# Designing a minibinder for secondary thiamine-phosphate synthase enzyme

The target is the secondary thiamine-phosphate synthase enzyme from unclassified Acidobacteriota.

Target sequence: MASAPVKAPEQPVVDITNGPYRVASALIKVQTEEREEVHNLTKQVRNFVRSSGIRAGLVNIASLHTTSAIFINEWQDALIHDFKAYIAGAIRKDLYYRHNDPAWSDCDRHNADSHLRSLMLGISLTLQIADGNLVLGEWQSIIMAELDGPRERSVRLQAMGIASEQ

Starting binder sequence: QRAARRIFTSRDAAAALFDEFVAFKRELGDDASDEEIEEQAEWFLDFVFDDDDDDPNITVELLDPNGNPLLTLTNRR

A model of the two together, with the target as the first chain:
Amino acid sequence: MASAPVKAPEQPVVDITNGPYRVASALIKVQTEEREEVHNLTKQVRNFVRSSGIRAGLVNIASLHTTSAIFINEWQDALIHDFKAYIAGAIRKDLYYRHNDPAWSDCDRHNADSHLRSLMLGISLTLQIADGNLVLGEWQSIIMAELDGPRERSVRLQAMGIASEQ
Amino acid sequence: QRAARRIFTSRDAAAALFDEFVAFKRELGDDASDEEIEEQAEWFLDFVFDDDDDDPNITVELLDPNGNPLLTLTNRR
């Protein structure tokens, strides 16, 4: 005999979660191979959240570099093409930048455009954890952009919240 | 055991990882059932070794509270 279905609350006002507090941390290292490329990290963050045992809380995803960005968008080939074209047009590589000029800067990577593109896109995100899962909308992916590769890039994950007791 | 970093390079190391992952969880005071911890370990393995879309350029490290790596999964060769 099947058990009775669990009824949803009729009019939930507040969803309160109690339990032990937990912090879990991980580091994703990505070896990039081109000057500019993107990686979809959604699966890695989702799996990290599930492995943490945190039932309700937040997860922070942060690039540890000034020329690699973290953002949310749709993971779709045509949009990725348009995004790359947009960023290249908005912050052009072929302009004069003082950061590229040895009279003003010791940096010889000629990567001022990479720094400015990363600044524009952002380097960290905070997302919610509910019922042990990462909360994302249907079209949302967590995207890392390499803007000055090839390099080994570090993305730090930290989840914090209320853990399952049982 | 905390001073040493454990590195796993394939899913074939999964049995050895389960023991290390359970010990890690129990040392942190996690009192979840063994079945729940095993499920969490499977999700941790899928960080790197998901057969459908493995990215050979990704390495994942679980960290202690001080930011030191405790367990490392890598698909790099």
């Amino acid at each position: 005999m099947a058990s009775a279905p669990v009824k949803a609350p009729e009019q939930p006002v507040v969803d309160i979660t109690n339990g032990p507090y937990r912090v879990a941390s991980a580091l994703i290292k990505v070896q990039t191979e081109e000057r500019e490329e993107v990686h979809n990290l959604t699966k890695q963050v989702r799996n990290f959240v599930r492995s943490s045992g945190i039932r309700a809380g937040l997860v922070n995803i942060a690039s540890l570099h000034t020329t690699s960005a973290i953002f949310i968008n749709e993971w779709q080939d045509a949009l990725i093409h348009d995004f790359k074209a947009y960023i290249a047009g908005a912050i052009r590589k072929d302009l004069y930048y003082r950061h590229n000029d040895p009279a003003w800067s010791d940096c010889d990577r000629h990567n001022a455009d990479s720094h400015l593109r990363s600044l524009m896109l952002g380097i960290s995100l905070t997302l919610q954890i509910a019922d042990g899962n990462l909360v994302l909308g249907e079209w949302q992916s967590i995207i890392m952009a390499e803007l000055d590769g090839p390099r080994e890039r570090s993305v730090r994950l930290q989840a914090m919240g209320i853990a399952s007791e049982q | 055991q905390r001073a040493a970093r454990r590195i796993f390079t394939s899913r074939d190391a999964a049995a050895a990882l389960f023991d290390e992952f359970v010990a890690f969880k129990r040392e942190l005071g996690d009192d979840a059932s063994d079945e729940e911890i095993e499920e969490q370990a499977e999700w941790f393995l899928d960080f790197v070794f998901d057969d459908d879309d493995d990215d050979p350029n990704i390495t994942v490290e679980l960290l202690d509270p001080n930011g030191n790596p405790l367990l490392t999964l890598t698909n790099r060769r």

All structures and binding outcomes described here are computed rather than measured.

## The binder's loops, strand and first helix

Problem: Binder loop residue D50 lies against target K43 and forms a salt bridge with it. What happens to affinity when D50L is introduced?

Solution: Predicted affinity holds steady, and the starting design is kept. L50 makes no lasting contact, but binder D51 takes over the salt bridge and binder D54 settles against target K43. The acidic neighbours probably compensate.

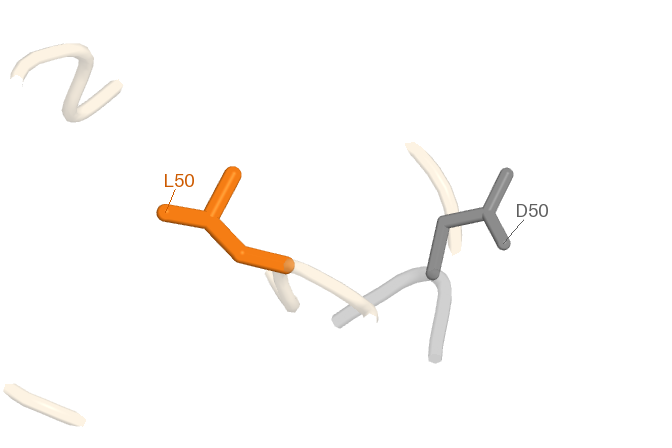
D50L, with the old binder overlaid on the new and no target residue near enough to draw; close-ups show old side chains in gray, new ones in orange and target residues in blue. Dashes in these pictures mark polar contacts in a single prediction; some don't hold up in repeat predictions, and the text doesn't count them.

Problem: K25, in the binder's first helix, hydrogen-bonds to the backbone of target S51 and S52, near the like charge of target R22. How would binding shift with K25N?

Solution: It would likely weaken, so K25 stays. The binder can no longer be placed reliably on the target. Asparagine may lack the reach or charge this site needs.

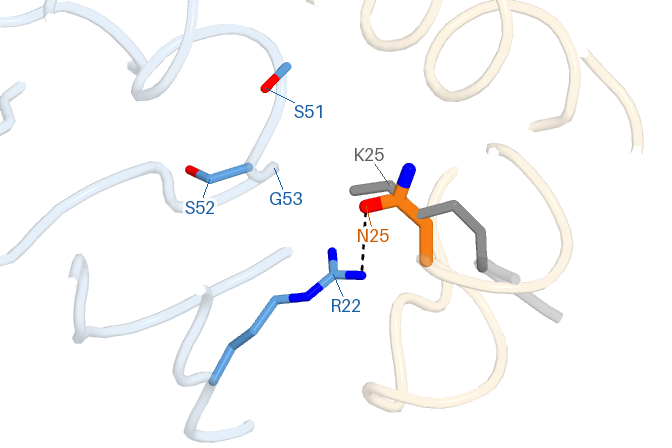
K25N beside target R22, S51, S52 and G53.

Problem: Binder strand residue E61 rests on target L27, pairs with its backbone and forms a salt bridge with target K29. True or false: E61H would impair recognition.

Solution: False; predicted recognition stays steady, and E61 is retained. Histidine loses the salt bridge but preserves both interactions with target L27, while binder F47 gains contact with target I28. Backbone pairing may matter more here than charge.

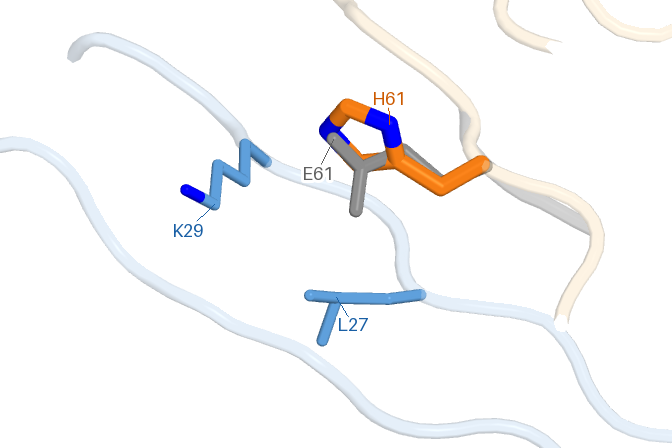
E61H beside target L27 and K29.

Problem: Binder K25 bonds to the backbone of target S51 and S52. Is the binder improved by K25R?

Solution: It appears not; modelled binding is about the same, and lysine stays. Arginine remains near target R22 without those hydrogen bonds, and binder L63 loses contact with target L27. Set beside K25N, this suggests that a long, positive side chain counts for more than the particular bonds.

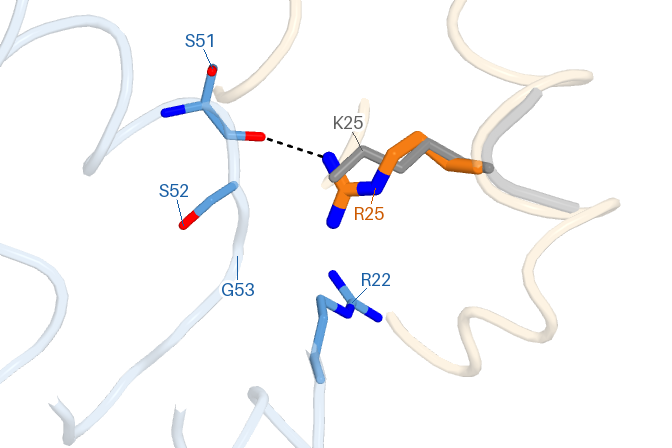
K25R beside target R22, S51, S52 and G53.

Problem: E27, in the binder's first helix, has no persistent contact with the target. What happens to affinity with E27A?

Solution: Predicted affinity rises, making this the best design so far. A27 has no target partner either, but binder F24 now meets target S51, and binder L28 meets target R22 and A24. Binder Q40 leaves target S51, binder F47 leaves target Q44, and binder D50 loses its salt bridge. Alanine favors helices and may help indirectly, by changing how this one sits.

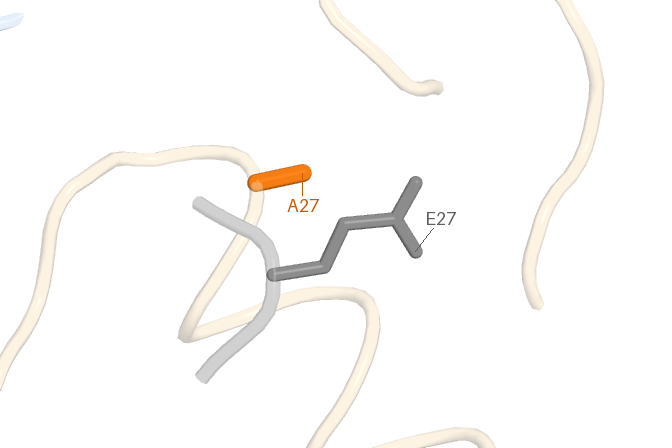
E27A, with the old binder overlaid on the new and no target residue near enough to draw.

Problem: In the E27A design, binder K25 bonds to the backbone of target S51 and remains close to target R22. How would binding shift with K25E?

Solution: It would likely weaken, and the mutation is dropped. Glutamate might seem a natural partner for target R22, yet no dependable binding arrangement emerges. The position seems to prefer positive charge, perhaps because the binder is already very acidic.

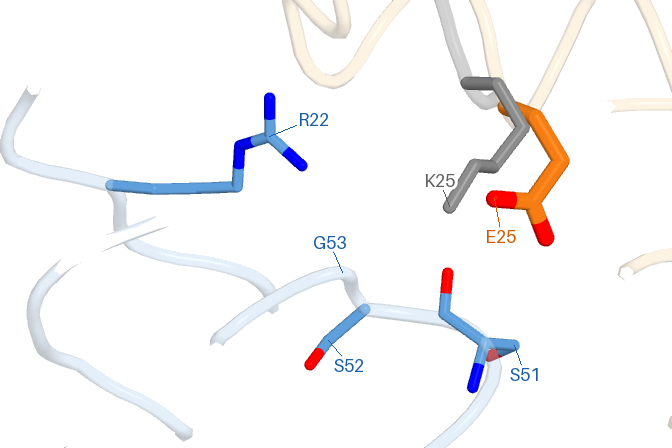
K25E beside target R22, S51, S52 and G53.

Problem: Binder loop residue D31 leans on target Q166. True or false: D31G would impair recognition.

Solution: True, according to the prediction, so D31 stays. Glycine only grazes target Q166, and binder L28 loses its contacts with target R22, A24 and S52. A more flexible loop may unsettle the end of the adjoining helix.

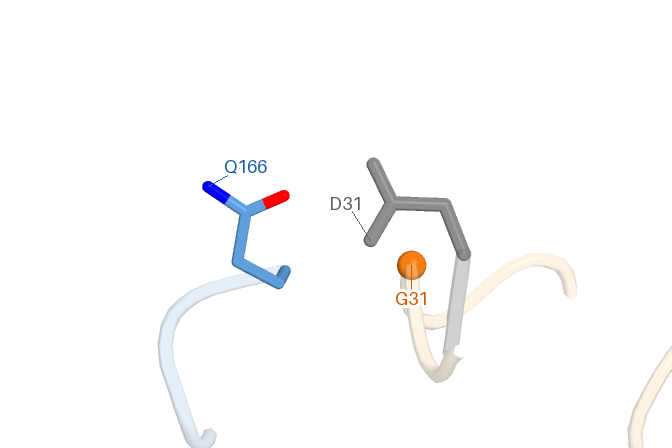
D31G beside target Q166.

## The binder's helices against the target helix

Problem: F47, in the binder's second helix, touches target N47 and has a backbone hydrogen bond with target K43. Is the binder improved by F47M?

Solution: It appears so, with a large predicted gain, and E27A/F47M becomes the best design so far. M47 fits against both N47 and F48 of the target, and its backbone bond moves to target Q44. Binder Q40 and W43 gain contact with target S51 and N47, respectively, and binder K25 regains its bond to target S52. Binder F21 and F24 leave target S51, and binder L28 leaves target R22. Flexible methionine plausibly seats the second helix better than a rigid ring does.

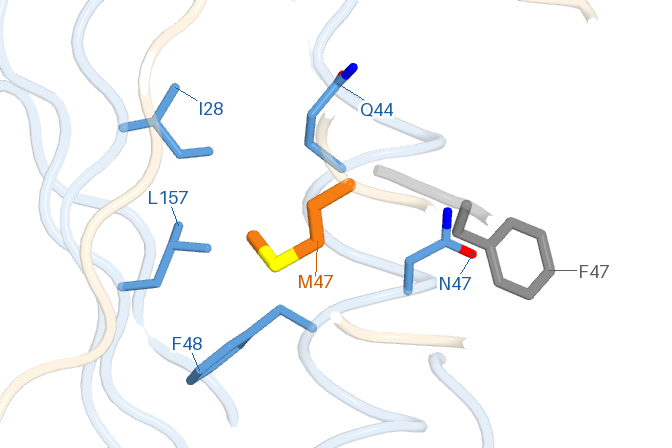
F47M among target I28, Q44, N47, F48 and L157, with the old binder overlaid on the new.

Problem: F21, in the binder's first helix, now only brushes target S51. What happens to affinity with F21I?

Solution: Predicted affinity falls, and F21 is kept. I21 has no stable target contact, and hydrogen bonds disappear between binder K25 and target S52 and between binder R76 and target Q31. The ring may support the binder's own fold in a way that branched isoleucine cannot.

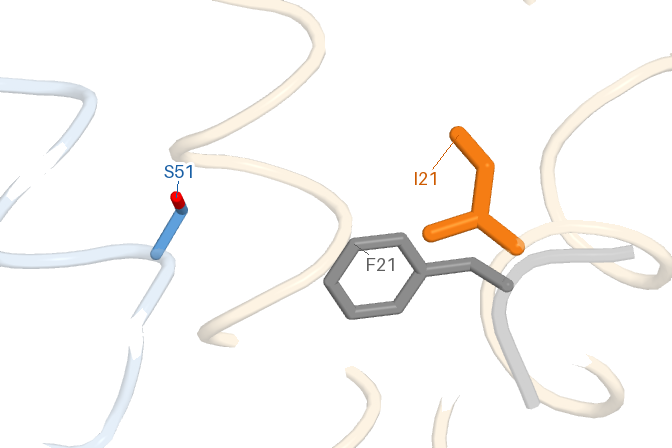
F21I beside target S51.

Problem: Binder K25 bonds to the backbone of target S52, while binder M47 engages target Q44, N47 and F48. How would binding shift with K25A/M47F?

Solution: It would likely weaken greatly, and neither mutation is kept. The binder's placement becomes too uncertain to read contacts from. The pair undoes the favorable methionine and removes the long, positive side chain at position 25, so both changes may contribute.

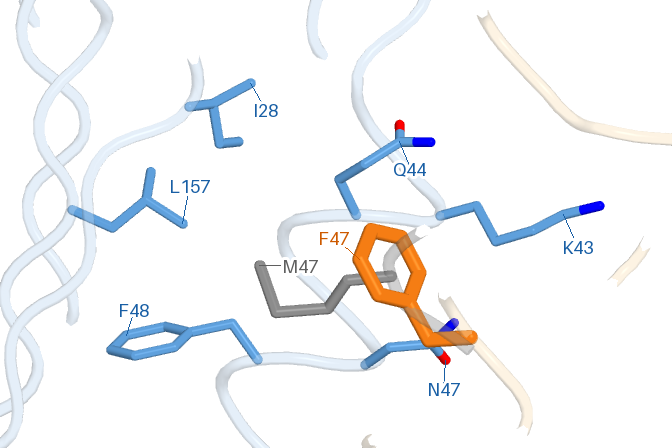
M47F overlaid on the earlier complex, among target I28, K43, Q44, N47, F48 and L157.

## The loops and the start of the strand

Problem: Binder loop residue D30 sits against target R22 in a salt bridge. True or false: D30S would impair recognition.

Solution: False; computed recognition stays steady, and E27A/F47M remains the best design so far. Serine hydrogen-bonds to the backbone of target Q166 instead, while binder R76 loses its links to target Q31 and E152. The salt bridge to target R22 appears dispensable.

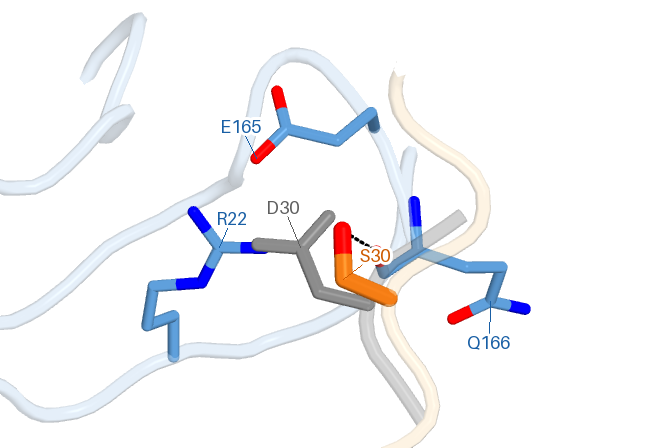
D30S beside target R22, E165 and Q166.

Problem: Binder strand residue I58 rests against target Q44. Is the binder improved by I58E?

Solution: It appears not; predicted binding worsens sharply, so I58 stays. Glutamate keeps the contact and even hydrogen-bonds to target Q44, but binder M47 loses its backbone bond to that residue, and binder R76 loses its bond to target Q31. Putting a charge where a hydrophobic side chain sat probably costs more than the new bond repays.

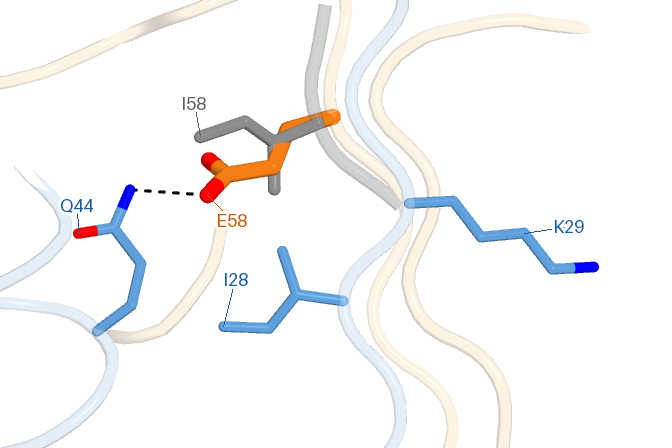
I58E beside target I28, K29 and Q44.

Problem: Binder loop residue D31 touches target Q166. What happens to affinity with D31E?

Solution: Predicted affinity holds steady, and the mutation is not adopted. E31 makes no lasting target contact, while binder D53 gains a salt bridge with target K43. The earlier setback with glycine may therefore reflect added flexibility or lost charge more than lost contact with target Q166.

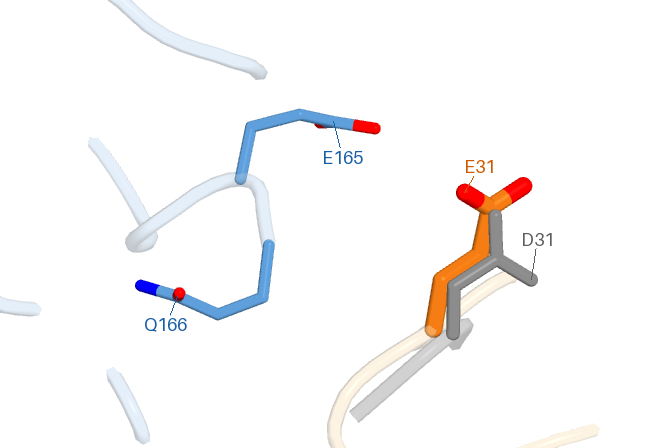
D31E beside target E165 and Q166.

Problem: Binder loop residue D53 makes only glancing contact with target K43 and Q44. How would binding shift with D53Q?

Solution: It would probably not shift, and D53 stays. Glutamine hydrogen-bonds to target Q44, while binder R76 loses its bond to target Q31. These polar contacts may offset each other, or simply be worth little.

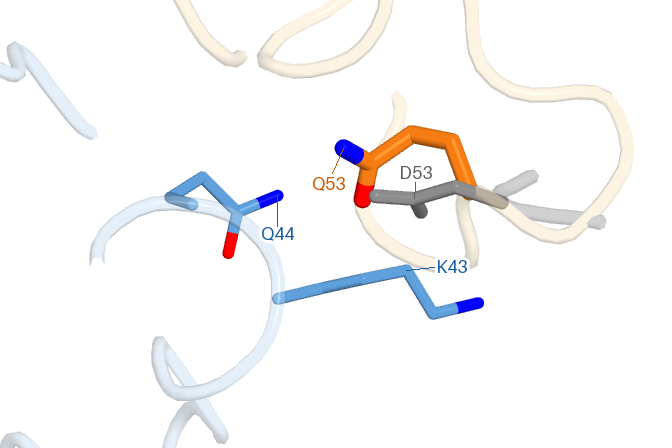
D53Q beside target K43 and Q44.

## The second helix and its surroundings

Problem: Q40, in the binder's second helix, lies against target S51, while binder loop residue F49 has no regular target partner. True or false: Q40R/F49V would impair recognition.

Solution: True; predicted recognition suffers, and the pair is discarded. R40 touches target S51 and G53 but brings positive charge near target R22. Binder K25 moves away from that arginine and loses its bond to target S52, although binder L62 gains contact with target F48. Either charge repulsion or lost internal support from binder F49 could be responsible.

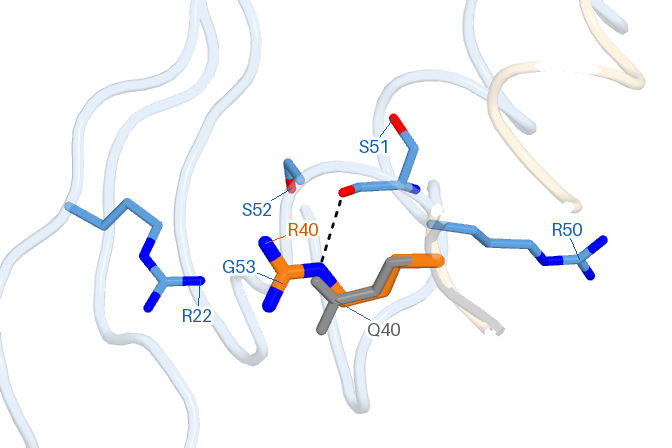
Q40R beside target R22, R50, S51, S52 and G53.

Problem: Binder D53 just skims target K43 and Q44. Is the binder improved by D53S?

Solution: It appears not; modelled binding is essentially unchanged, and aspartate is retained. Serine skims the same residues. Together with D53Q, this suggests that the position accepts varied polar side chains.

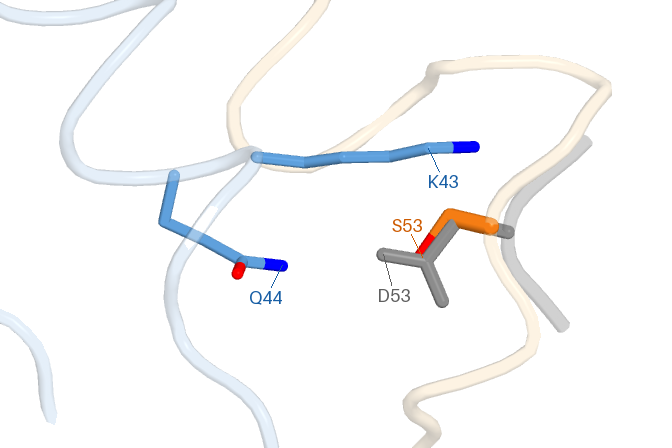
D53S beside target K43 and Q44.

Problem: F24, in the binder's first helix, now lacks a steady target contact, while W43, in its second, covers target N47, R50 and S51. What happens to affinity with F24V/W43A?

Solution: Predicted affinity rises, and both mutations join the best design so far. V24 has no lasting target contact, and A43 touches the same residues as tryptophan did. Binder D53 gains a salt bridge with target K43, and binder I58 reaches target I28. Less bulk may let the binder settle more snugly, though neither mutation can be credited alone.

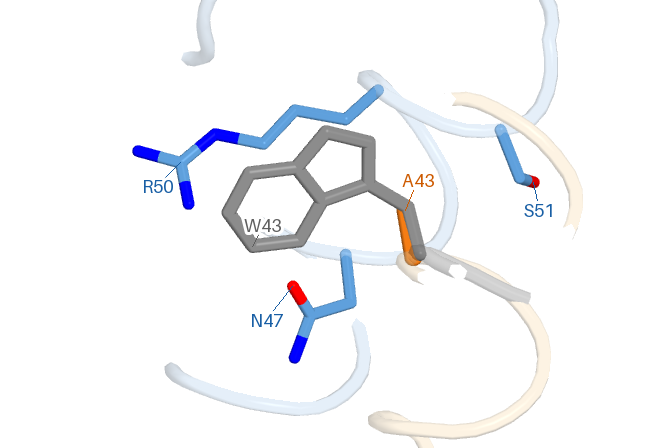
W43A beside target N47, R50 and S51.

Problem: In this new background, binder D30 still lies against target R22 in a salt bridge. How would binding shift with D30S?

Solution: It would probably not shift, so D30 stays. Serine makes only faint contact with target R22 and this time has no bond to target Q166. The salt bridge seems to add little even when nothing replaces it.

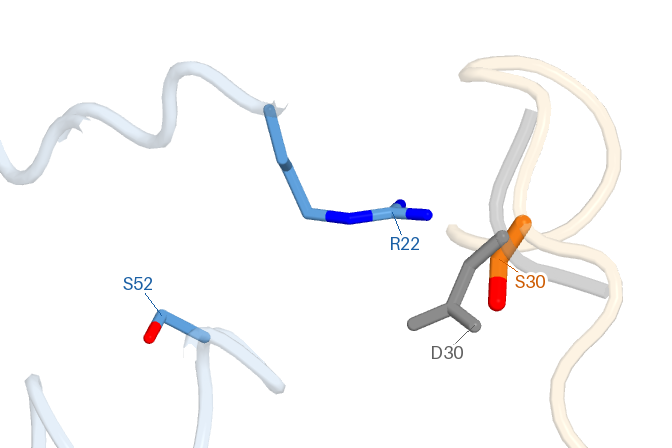
D30S beside target R22 and S52.

## The whole interface

The best design overall carries F24V/E27A/W43A/F47M. It is predicted to bind far better than the starting design, and its interface is modelled with confidence.

Final binder sequence: QRAARRIFTSRDAAAALFDEFVAVKRALGDDASDEEIEEQAEAFLDMVFDDDDDDPNITVELLDPNGNPLLTLTNRR

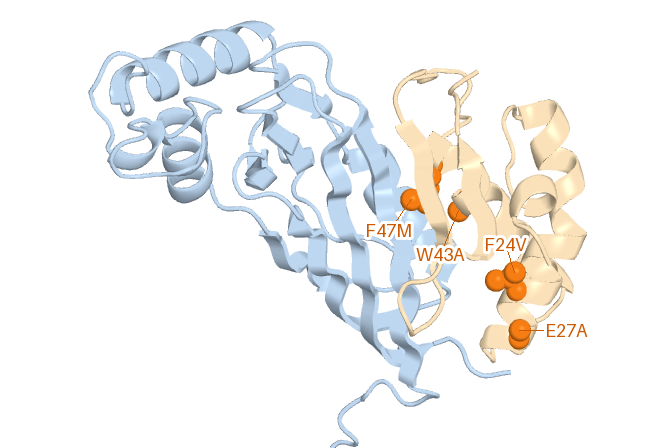
The final complex, with the target in pale blue, the binder in pale orange and the mutated side chains as orange spheres.

The predictions favor a binder that engages both a strand and a helix of the target. Binder N57, T59, E61 and L63 pair backbone to backbone with target Q31, K29, L27 and S25, respectively, while hydrophobic binder I58 rests on target I28 and Q44. Against target N47 and F48, flexible methionine at binder position 47 is much preferred to phenylalanine. Alanine suffices at binder position 43, at least alongside valine at 24.

In the binder's first helix, the predictions favor a long, positive side chain at 25, alanine over glutamate at 27 and phenylalanine over isoleucine at 21. The salt bridges from binder positions 30, 50 and 61 each appear dispensable, and position 53 is tolerant. The binder changes to avoid are glutamate at 58, asparagine or glutamate at 25, glycine at 31 and the pairs Q40R/F49V and K25A/M47F.